# Side-chain replacements in a minibinder against a cyanobacterial HicA toxin

The target was a HicA family toxin from a type II toxin-antitoxin system of Cyanophyceae, possibly one domain of the full protein. Its site spanned several strands, adjoining loops, and a helix bearing a proline, a tyrosine and a glutamine. The binder had 87 residues and met this surface with helices 3 and 4.

Target sequence: MAIELNSNQQKIYDAIWDEPITRKLKFSKVDGLLSSICENRISRKGSPNVAFAHHGESWGMHRPHPDKGLKTPYIQQIRLFLIDSGLKEEIEADD

Starting binder sequence: GIDFDKAELRRILREHVRTGDPAELDRKFRAFAKKNGVPDGDIDFYAKNLLNYAEASLPEAGSEEQGVDMLVDFVPLLDDVAEAINQ

Co-folded model of the target and the binder:
């Protein structure tokens, strides 16, 4: 099943795959993208922790306060999540 | 949901925050999870996610206690994730 991203989502998605890995991509941007395309967004009231789940795969982190550029290990983990969940294939699917 | 012995979990996590030894965290957490009734098939899920979270988040901690709190607070979220996947 293909997923179509709007222009803003596409910019965020493309930034995840920048080489060298960007330090400018903020958590709030990734949160917005993943909230829109993942089956679940999971958080607990009063906790800064958030997780996303899709097709039996998950990824989570501690929400930064204030909103900050994601560290390289987070981006590497997000890339693996996108691959393992099938989201990368669904987003990049063509006719 | 799984009811973890929070005092023991906190001790295991504090040791990791102090030493930074991921192999020991993996070994101790798996034993802890089994002791606390986590089915063998689910232990990999909890351990993998906890180790990944620790690696990425602990550099953000401003103190040992903040690091311990971050890890302790993450474990119940994994229970919620498992429930969401099964819906």
């Amino acid at each position: 099943m293909a997923i179509e991203l709007n222009s803003n989502q596409q910019k965020i998605y493309d930034a995840i795959w920048d080489e060298p890995i960007t330090r400018k991509l903020k958590f709030s941007k990734v949160d917005g993208l993943l909230s829109s395309i993942c089956e679940n967004r999971i958080s607990r009231k009063g906790s800064p922790n958030v997780a996303f789940a899709h097709h039996g795969e998950s990824w989570g982190m501690h929400r930064p306060h204030p909103d900050k550029g994601l560290k390289t290990p987070y981006i590497q983990q997000i890339r693996l999540f996108l691959i393992d969940s099938g989201l990368k294939e669904e987003i990049e699917a063509d006719d | 949901g799984i009811d973890f012995d929070k005092a023991e979990l906190r001790r295991i996590l504090r040791e990791h925050v102090r030493t930074g030894d991921p192999a020991e965290l993996d070994r101790k957490f798996r034993a802890f999870a089994k002791k606390n009734g986590v089915p063998d098939g689910d232990i990999d899920f909890y351990a993998k996610n906890l180790l990944n979270y620790a690696e990425a988040s602990l550099p953000e901690a401003g103190s040992e206690e903040q690091g311990v709190d971050m890890l302790v607070d993450f474990v119940p979220l994994l229970d919620d994730v498992a429930e969401a996947i099964n819906q």

All structures and binding outcomes described here came from computation, and none was measured. Each variant was built from, and compared with, the current lead, initially the starting binder.

## L77K

Binder Leu77, in helix 4, lay against target Ile42, Ser43, Asn49, Val50 and Ala51. With lysine in its place, the variant came out behind in the prediction. No reliable binding pose emerged, probably because a charged side chain was poorly suited to this partly nonpolar patch.

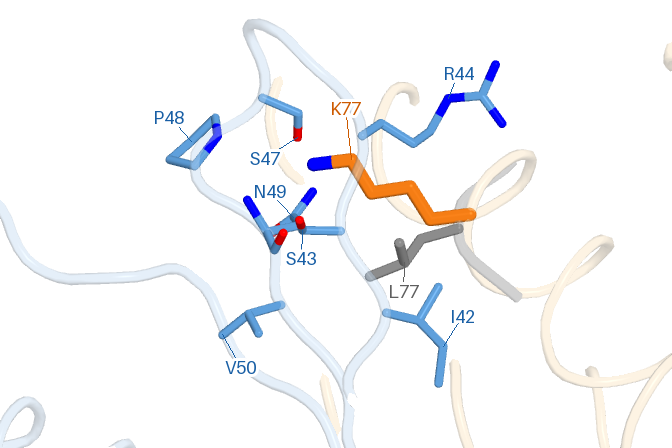
L77K overlaid on the earlier pose near target Ile42, Asn49 and Val50, with the old side chain gray, the new one orange and target residues blue. The close-ups each come from a single predicted structure, whose polar contacts are dashed; the text follows the consensus of the predictions, so the two can differ.

## A84P

Further along helix 4, Ala84 rested on target Asn40 and Ile42. Its replacement with proline was predicted to impair binding, and the model could not place the binder with confidence. Proline lacks a backbone amide hydrogen and may have distorted the helix.

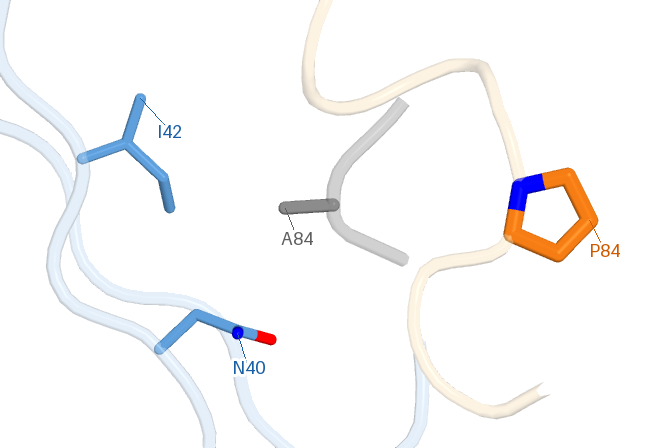
A84P overlaid on the earlier pose, beside target Asn40 and Ile42.

## E55N and L77Q

Binder Glu55, in helix 3, only grazed target Gln77, whereas Leu77 covered the patch around target Ile42 and Val50. Changed to asparagine and glutamine respectively, they gave a variant that underperformed in silico, with an uncertain pose. Like the lysine result, this suggested that position 77 needed a nonpolar side chain, although E55N may have contributed.

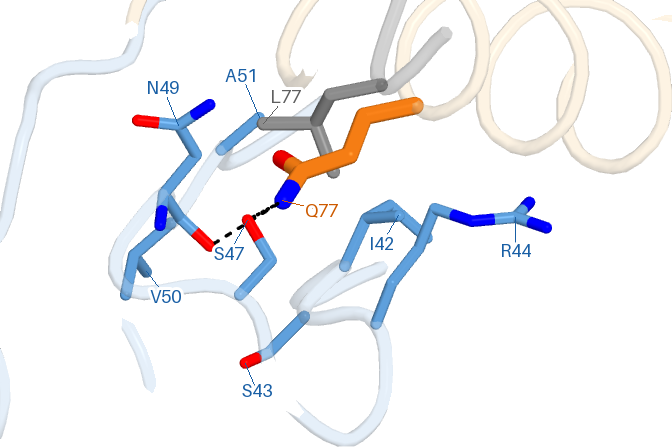
L77Q with target Ile42, Asn49, Val50 and Ala51.

## V81F

Val81 in binder helix 4 contacted target Ile42. The phenylalanine variant was less likely to bind, by the model, and yielded no dependable complex. The ring kept the position hydrophobic but was perhaps too large for the space between helix and strands.

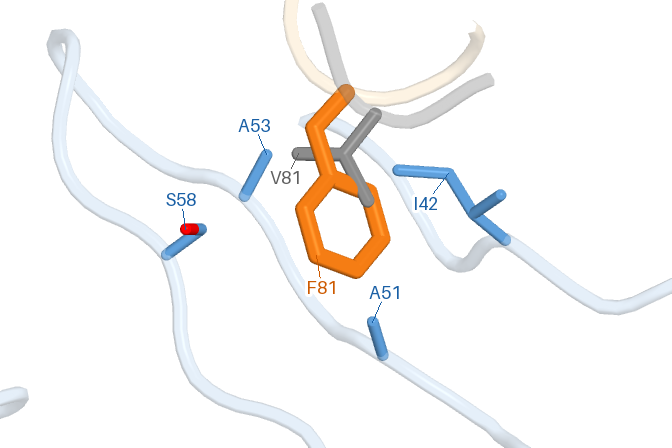
V81F with target Ile42, Ala51, Ala53 and Ser58.

## N49F and Y53R

In helix 3, binder Asn49 hydrogen-bonded to target Ser58, while binder Tyr53 hydrogen-bonded to target Asn49 and lay against it, Met61 and His62. Introducing phenylalanine at 49 and arginine at 53 was predicted to be harmful, and left the docking unresolved. Loss of either the polar amide or the aromatic ring could have been responsible.

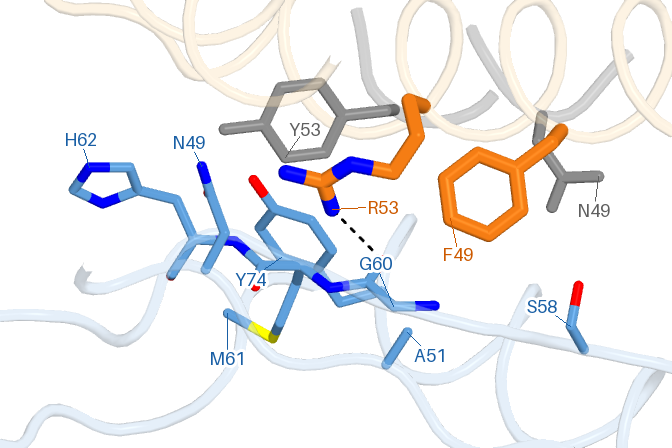
N49F and Y53R with target Asn49, Ser58, Met61 and His62.

## F74V

The ring of binder Phe74, in helix 4, sat over target Asn49 and Gly60. Shrinking it to valine was predicted to be harmless, though it brought no advantage and was not retained.

Valine only brushed target Asn49, and binder Leu77 lost target Ala51. Binder Tyr53 gave up its hydrogen bond to target Asn49 and its His62 contact, but reached Gly60 and hydrogen-bonded to the Val50 backbone. That rearrangement may have compensated for the missing ring.

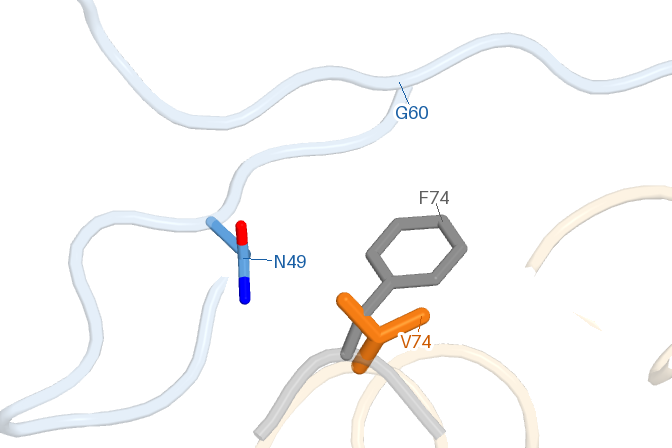
F74V with target Asn49 and Gly60.

## D80P

Binder Asp80, in helix 4, touched target Ile42 and formed a salt bridge with Arg44. Proline here came out behind in the prediction, with no trustworthy pose. It removed the negative charge and probably strained the helix as well.

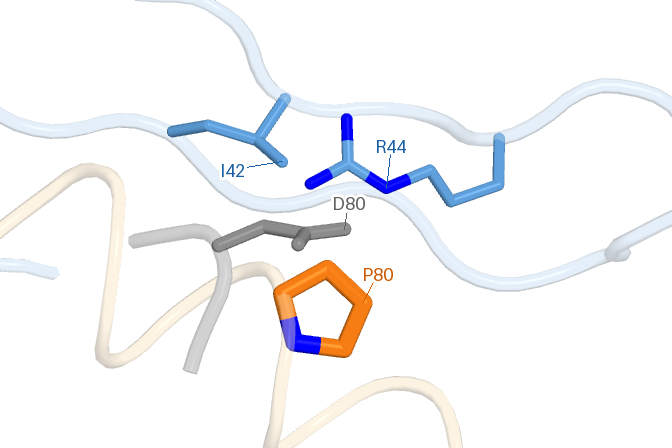
D80P with target Ile42 and Arg44.

## A56N

Ala56 in binder helix 3 leaned on target Tyr74 and hydrogen-bonded to it through the backbone. Asparagine was predicted to impair binding, and the complex was no longer modelled reliably. A polar amide may have been costly to bury against the target helix without suitable partners.

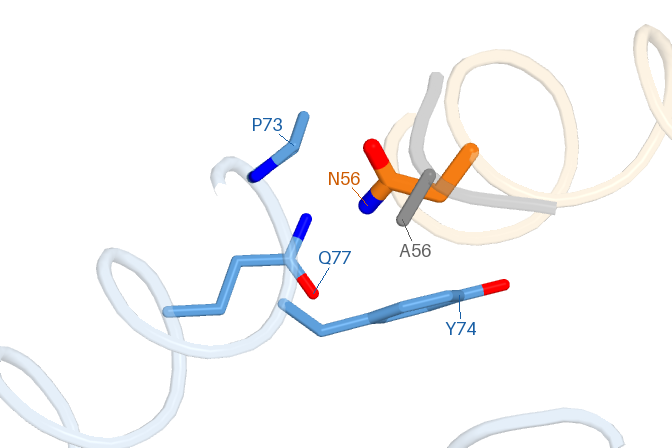
A56N with target Pro73, Tyr74 and Gln77.

## S57N

Ser57, also in helix 3, made only marginal contact with target Tyr74. The asparagine variant outperformed the starting binder in silico by a wide margin and became the current lead.

Binder Asn57 hydrogen-bonded to the target His62 backbone and to Tyr74, against which it also rested. Binder Glu60 gained contact with the same tyrosine, while Leu77 lost target Ala51. The amide, which can both donate and accept hydrogen bonds, apparently bridged a target strand and helix that serine was too short to link.

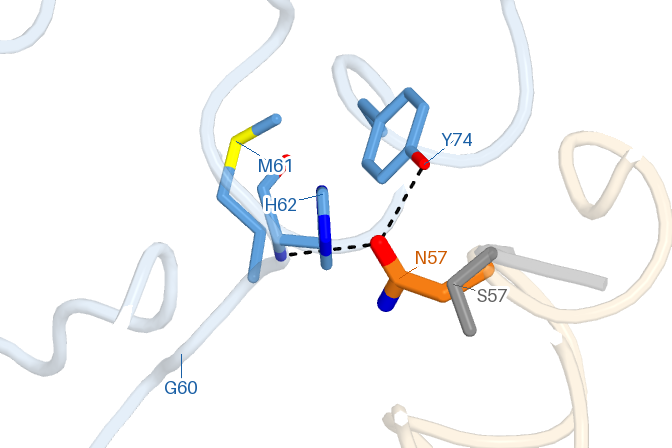
S57N with target Gly60, Met61, His62 and Tyr74.

## N57I

Binder Asn57, with its hydrogen bonds to target His62 and Tyr74, was next replaced with isoleucine. The variant was much less likely to bind, by the model, and had no well-defined pose. Isoleucine's side chain could form neither bond, suggesting that bulk alone did not satisfy this position.

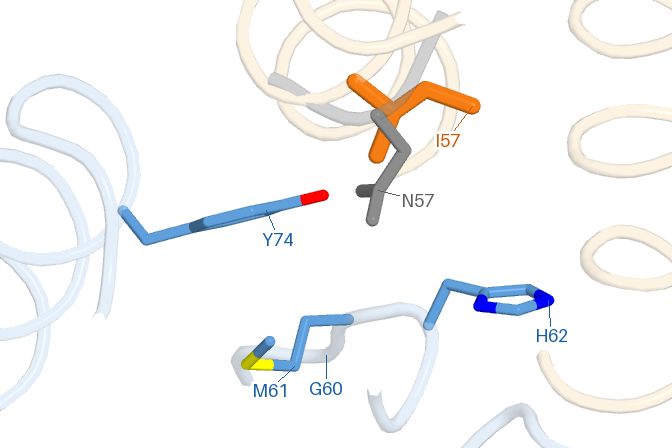
N57I with target Gly60, Met61, His62 and Tyr74.

## N57T

Threonine was then placed at binder position 57, where asparagine linked target His62 and Tyr74. It underperformed the current lead in silico.

Thr57 kept a hydrogen bond to target Tyr74 but none to His62. Binder Ala56 also lost its backbone hydrogen bond to that tyrosine, and Glu60 its contact with it. The short hydroxyl side chain seemed able to serve only one side of the gap.

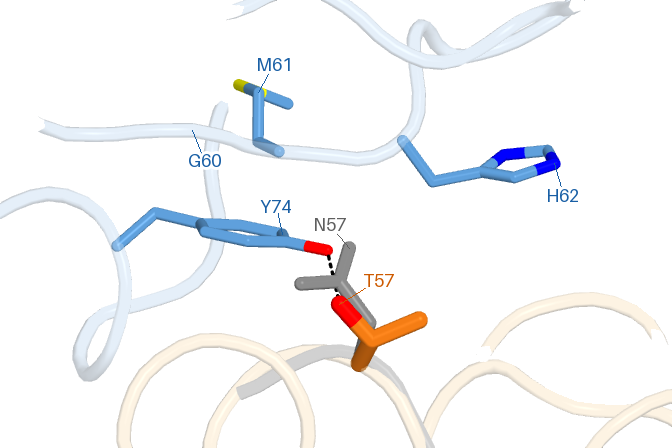
N57T with target Gly60, Met61, His62 and Tyr74.

## D80N

In the current lead, binder Asp80 was salt-bridged to target Arg44. Its neutral counterpart, asparagine, was predicted to be harmful.

Asn80 merely skimmed target Ile42, Ser43 and Arg44. Binder Leu77 gained contact with Arg44, but Pro76 lost a backbone hydrogen bond to it. Because the replacement nearly preserved shape, the missing charge was the likely cause.

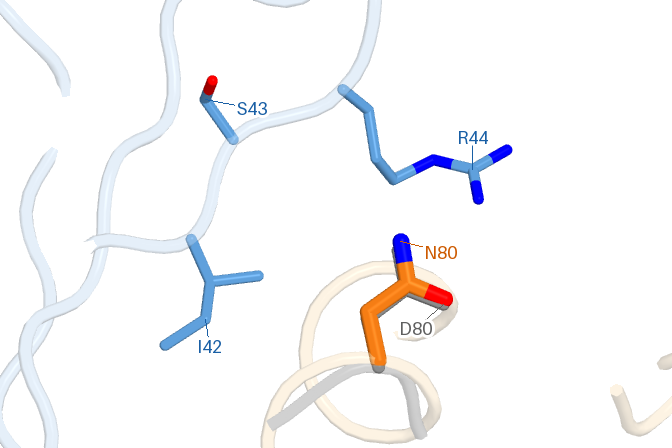
D80N with target Ile42, Ser43 and Arg44.

## D73G

Asp73 in binder helix 4 hydrogen-bonded to target Ser47 and Asn49 in the current lead. With glycine there, the variant came out far behind in the prediction.

Gly73 retained just a faint contact with target Asn49, although binder Asn57 gained one with His62. The lost hydrogen bonds probably mattered, and glycine's flexibility may also have loosened the helix.

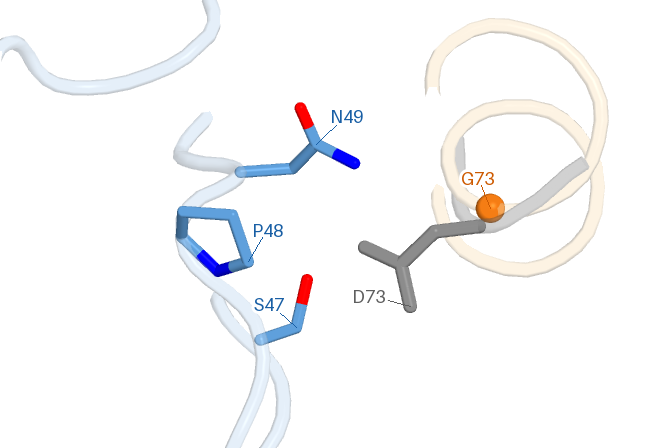
D73G with target Ser47, Pro48 and Asn49.

## N57K

Lysine was substituted for binder Asn57, the hydrogen-bonding partner of the target His62 backbone and Tyr74. This was predicted to impair binding severely, and the model settled on no convincing arrangement. Long, charged and able only to donate hydrogen bonds, the lysine side chain presumably could not reproduce the fit of a compact amide.

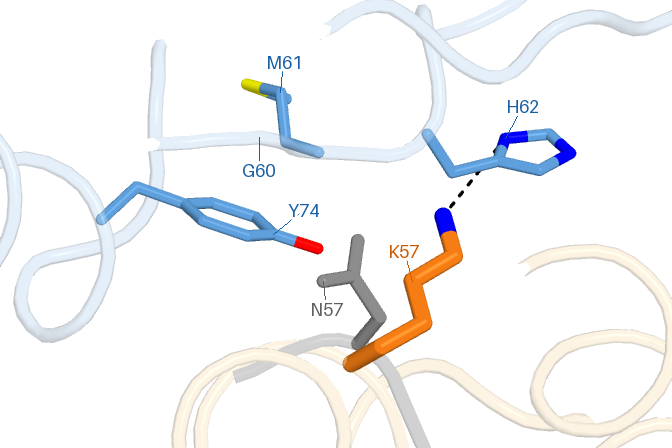
N57K with target Gly60, Met61, His62 and Tyr74.

## A56V

Binder Ala56, which touched target Tyr74 and made a backbone hydrogen bond to it, was changed to valine. The replacement was predicted to improve binding and joined S57N in the current lead.

Val56 preserved those interactions and also reached target Pro73 and Gln77, while binder Asn57 gained contact with His62. Given the asparagine result, the target helix appeared to accept extra bulk here when it was nonpolar.

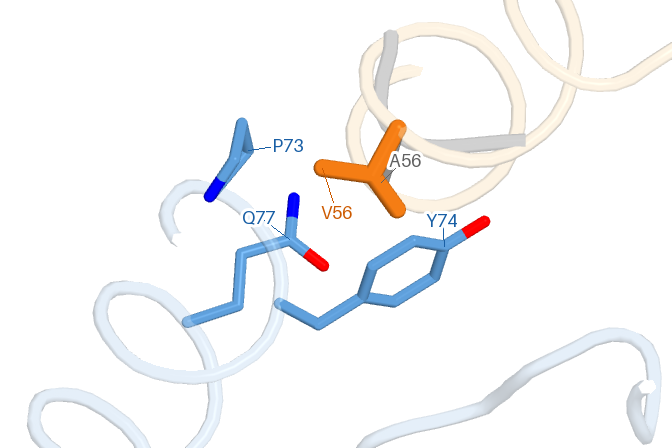
A56V with target Pro73, Tyr74 and Gln77.

## K48L and D80N

Binder Lys48 in helix 3 formed a salt bridge with target Glu57, as did Asp80 in helix 4 with target Arg44. With leucine at 48 and asparagine at 80, the variant was far less likely to bind, by the model.

Leu48 found no stable partner, and Asn80 only grazed target Ile42, Ser43 and Arg44. Binder Phe45 lost target Ser58 and binder Phe74 lost Gly60, while Leu77 gained Arg44. The predicted setback exceeded that of D80N alone in an earlier lead, hinting that both salt bridges contributed, but K48L was never isolated.

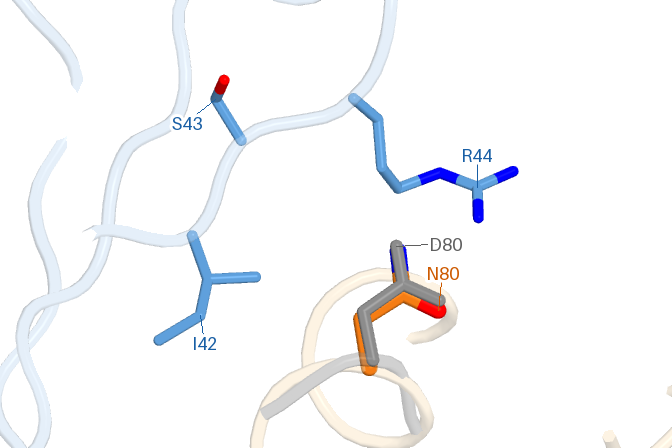
D80N with target Ile42, Ser43 and Arg44.

## M70S

Met70 in binder helix 4 lay against target His62. The serine variant underperformed in silico.

Ser70 made a backbone hydrogen bond to target Asn49 but did not reach His62. Binder Asn57 also lost its packing against His62, and Ala84 its contact with target Ile42. The new bond apparently could not make up for methionine's long nonpolar side chain.

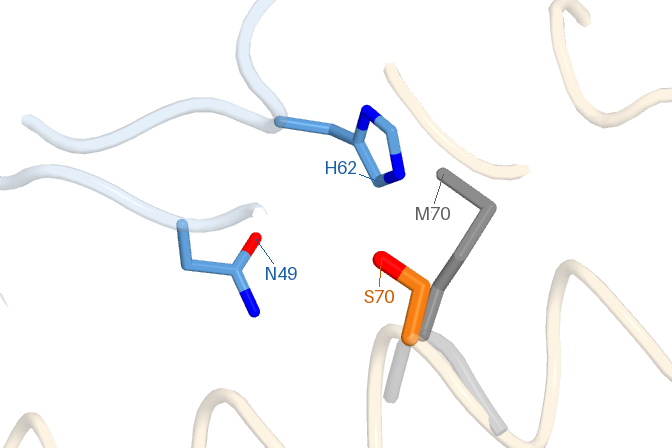
M70S with target Asn49 and His62.

## F74Y and D80E

Binder Phe74 covered target Asn49 and Gly60, and Asp80 paired with target Arg44. Tyrosine at 74 together with glutamate at 80 came out ahead in the prediction, and both were carried forward.

Binder Tyr74 kept the ring's contacts, while Glu80 maintained the salt bridge and also lay along Arg44. Binder Pro76 and Leu77 gained contact with Arg44, and Leu77 regained target Ala51, though Asn57 lost its packing against His62. The longer acid may have seated the arginine better, but neither replacement was tested alone.

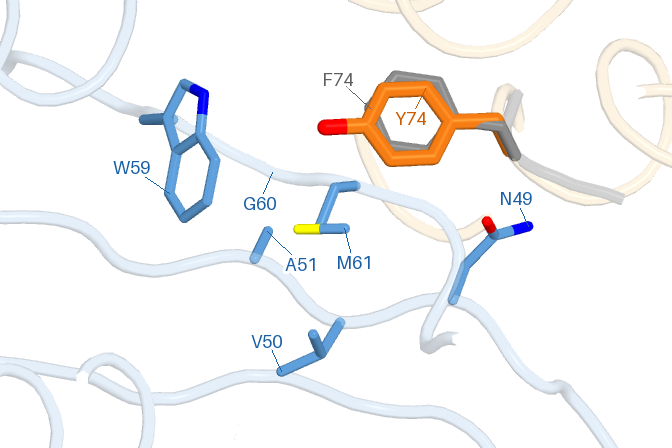
F74Y with target Asn49, Val50, Gly60 and Met61.

## The resulting design

The best design carried A56V, S57N, F74Y and D80E. It came out far ahead of the starting binder in the prediction, with a confidently modelled interface.

Final binder sequence: GIDFDKAELRRILREHVRTGDPAELDRKFRAFAKKNGVPDGDIDFYAKNLLNYAEVNLPEAGSEEQGVDMLVDYVPLLDEVAEAINQ

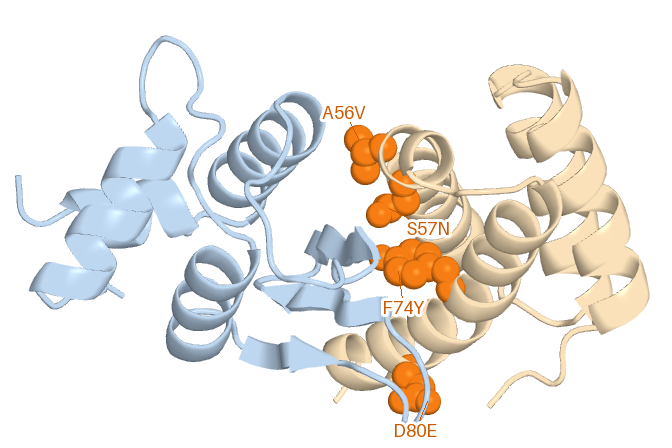
The final complex, with the target pale blue, the binder pale orange and side chains that differ from the start as orange spheres.

## What the predictions favored

On binder helix 3, the predictions favored asparagine at 57, linking the target His62 backbone to Tyr74, and a compact hydrophobic residue, preferably valine, at 56 against the target helix. Binder Tyr53 lay on target Asn49, Met61 and His62, and Lys48 paired with target Glu57, although neither was varied alone.

On helix 4, they favored methionine at 70 against target His62, aspartate at 73 hydrogen-bonding to target Ser47 and Asn49, leucine at 77 on the patch around target Ile42 and Val50, and an acid at 80 facing target Arg44. Binder position 74 was more tolerant, accepting valine as well as an aromatic ring.

The model disfavored isoleucine, lysine or threonine in place of binder Asn57, asparagine at 56, lysine and possibly glutamine at 77, and a bulky ring at 81. It also argued against cutting back the side chains at 70 and 73, removing the charge at 80, or placing proline at 80 or 84.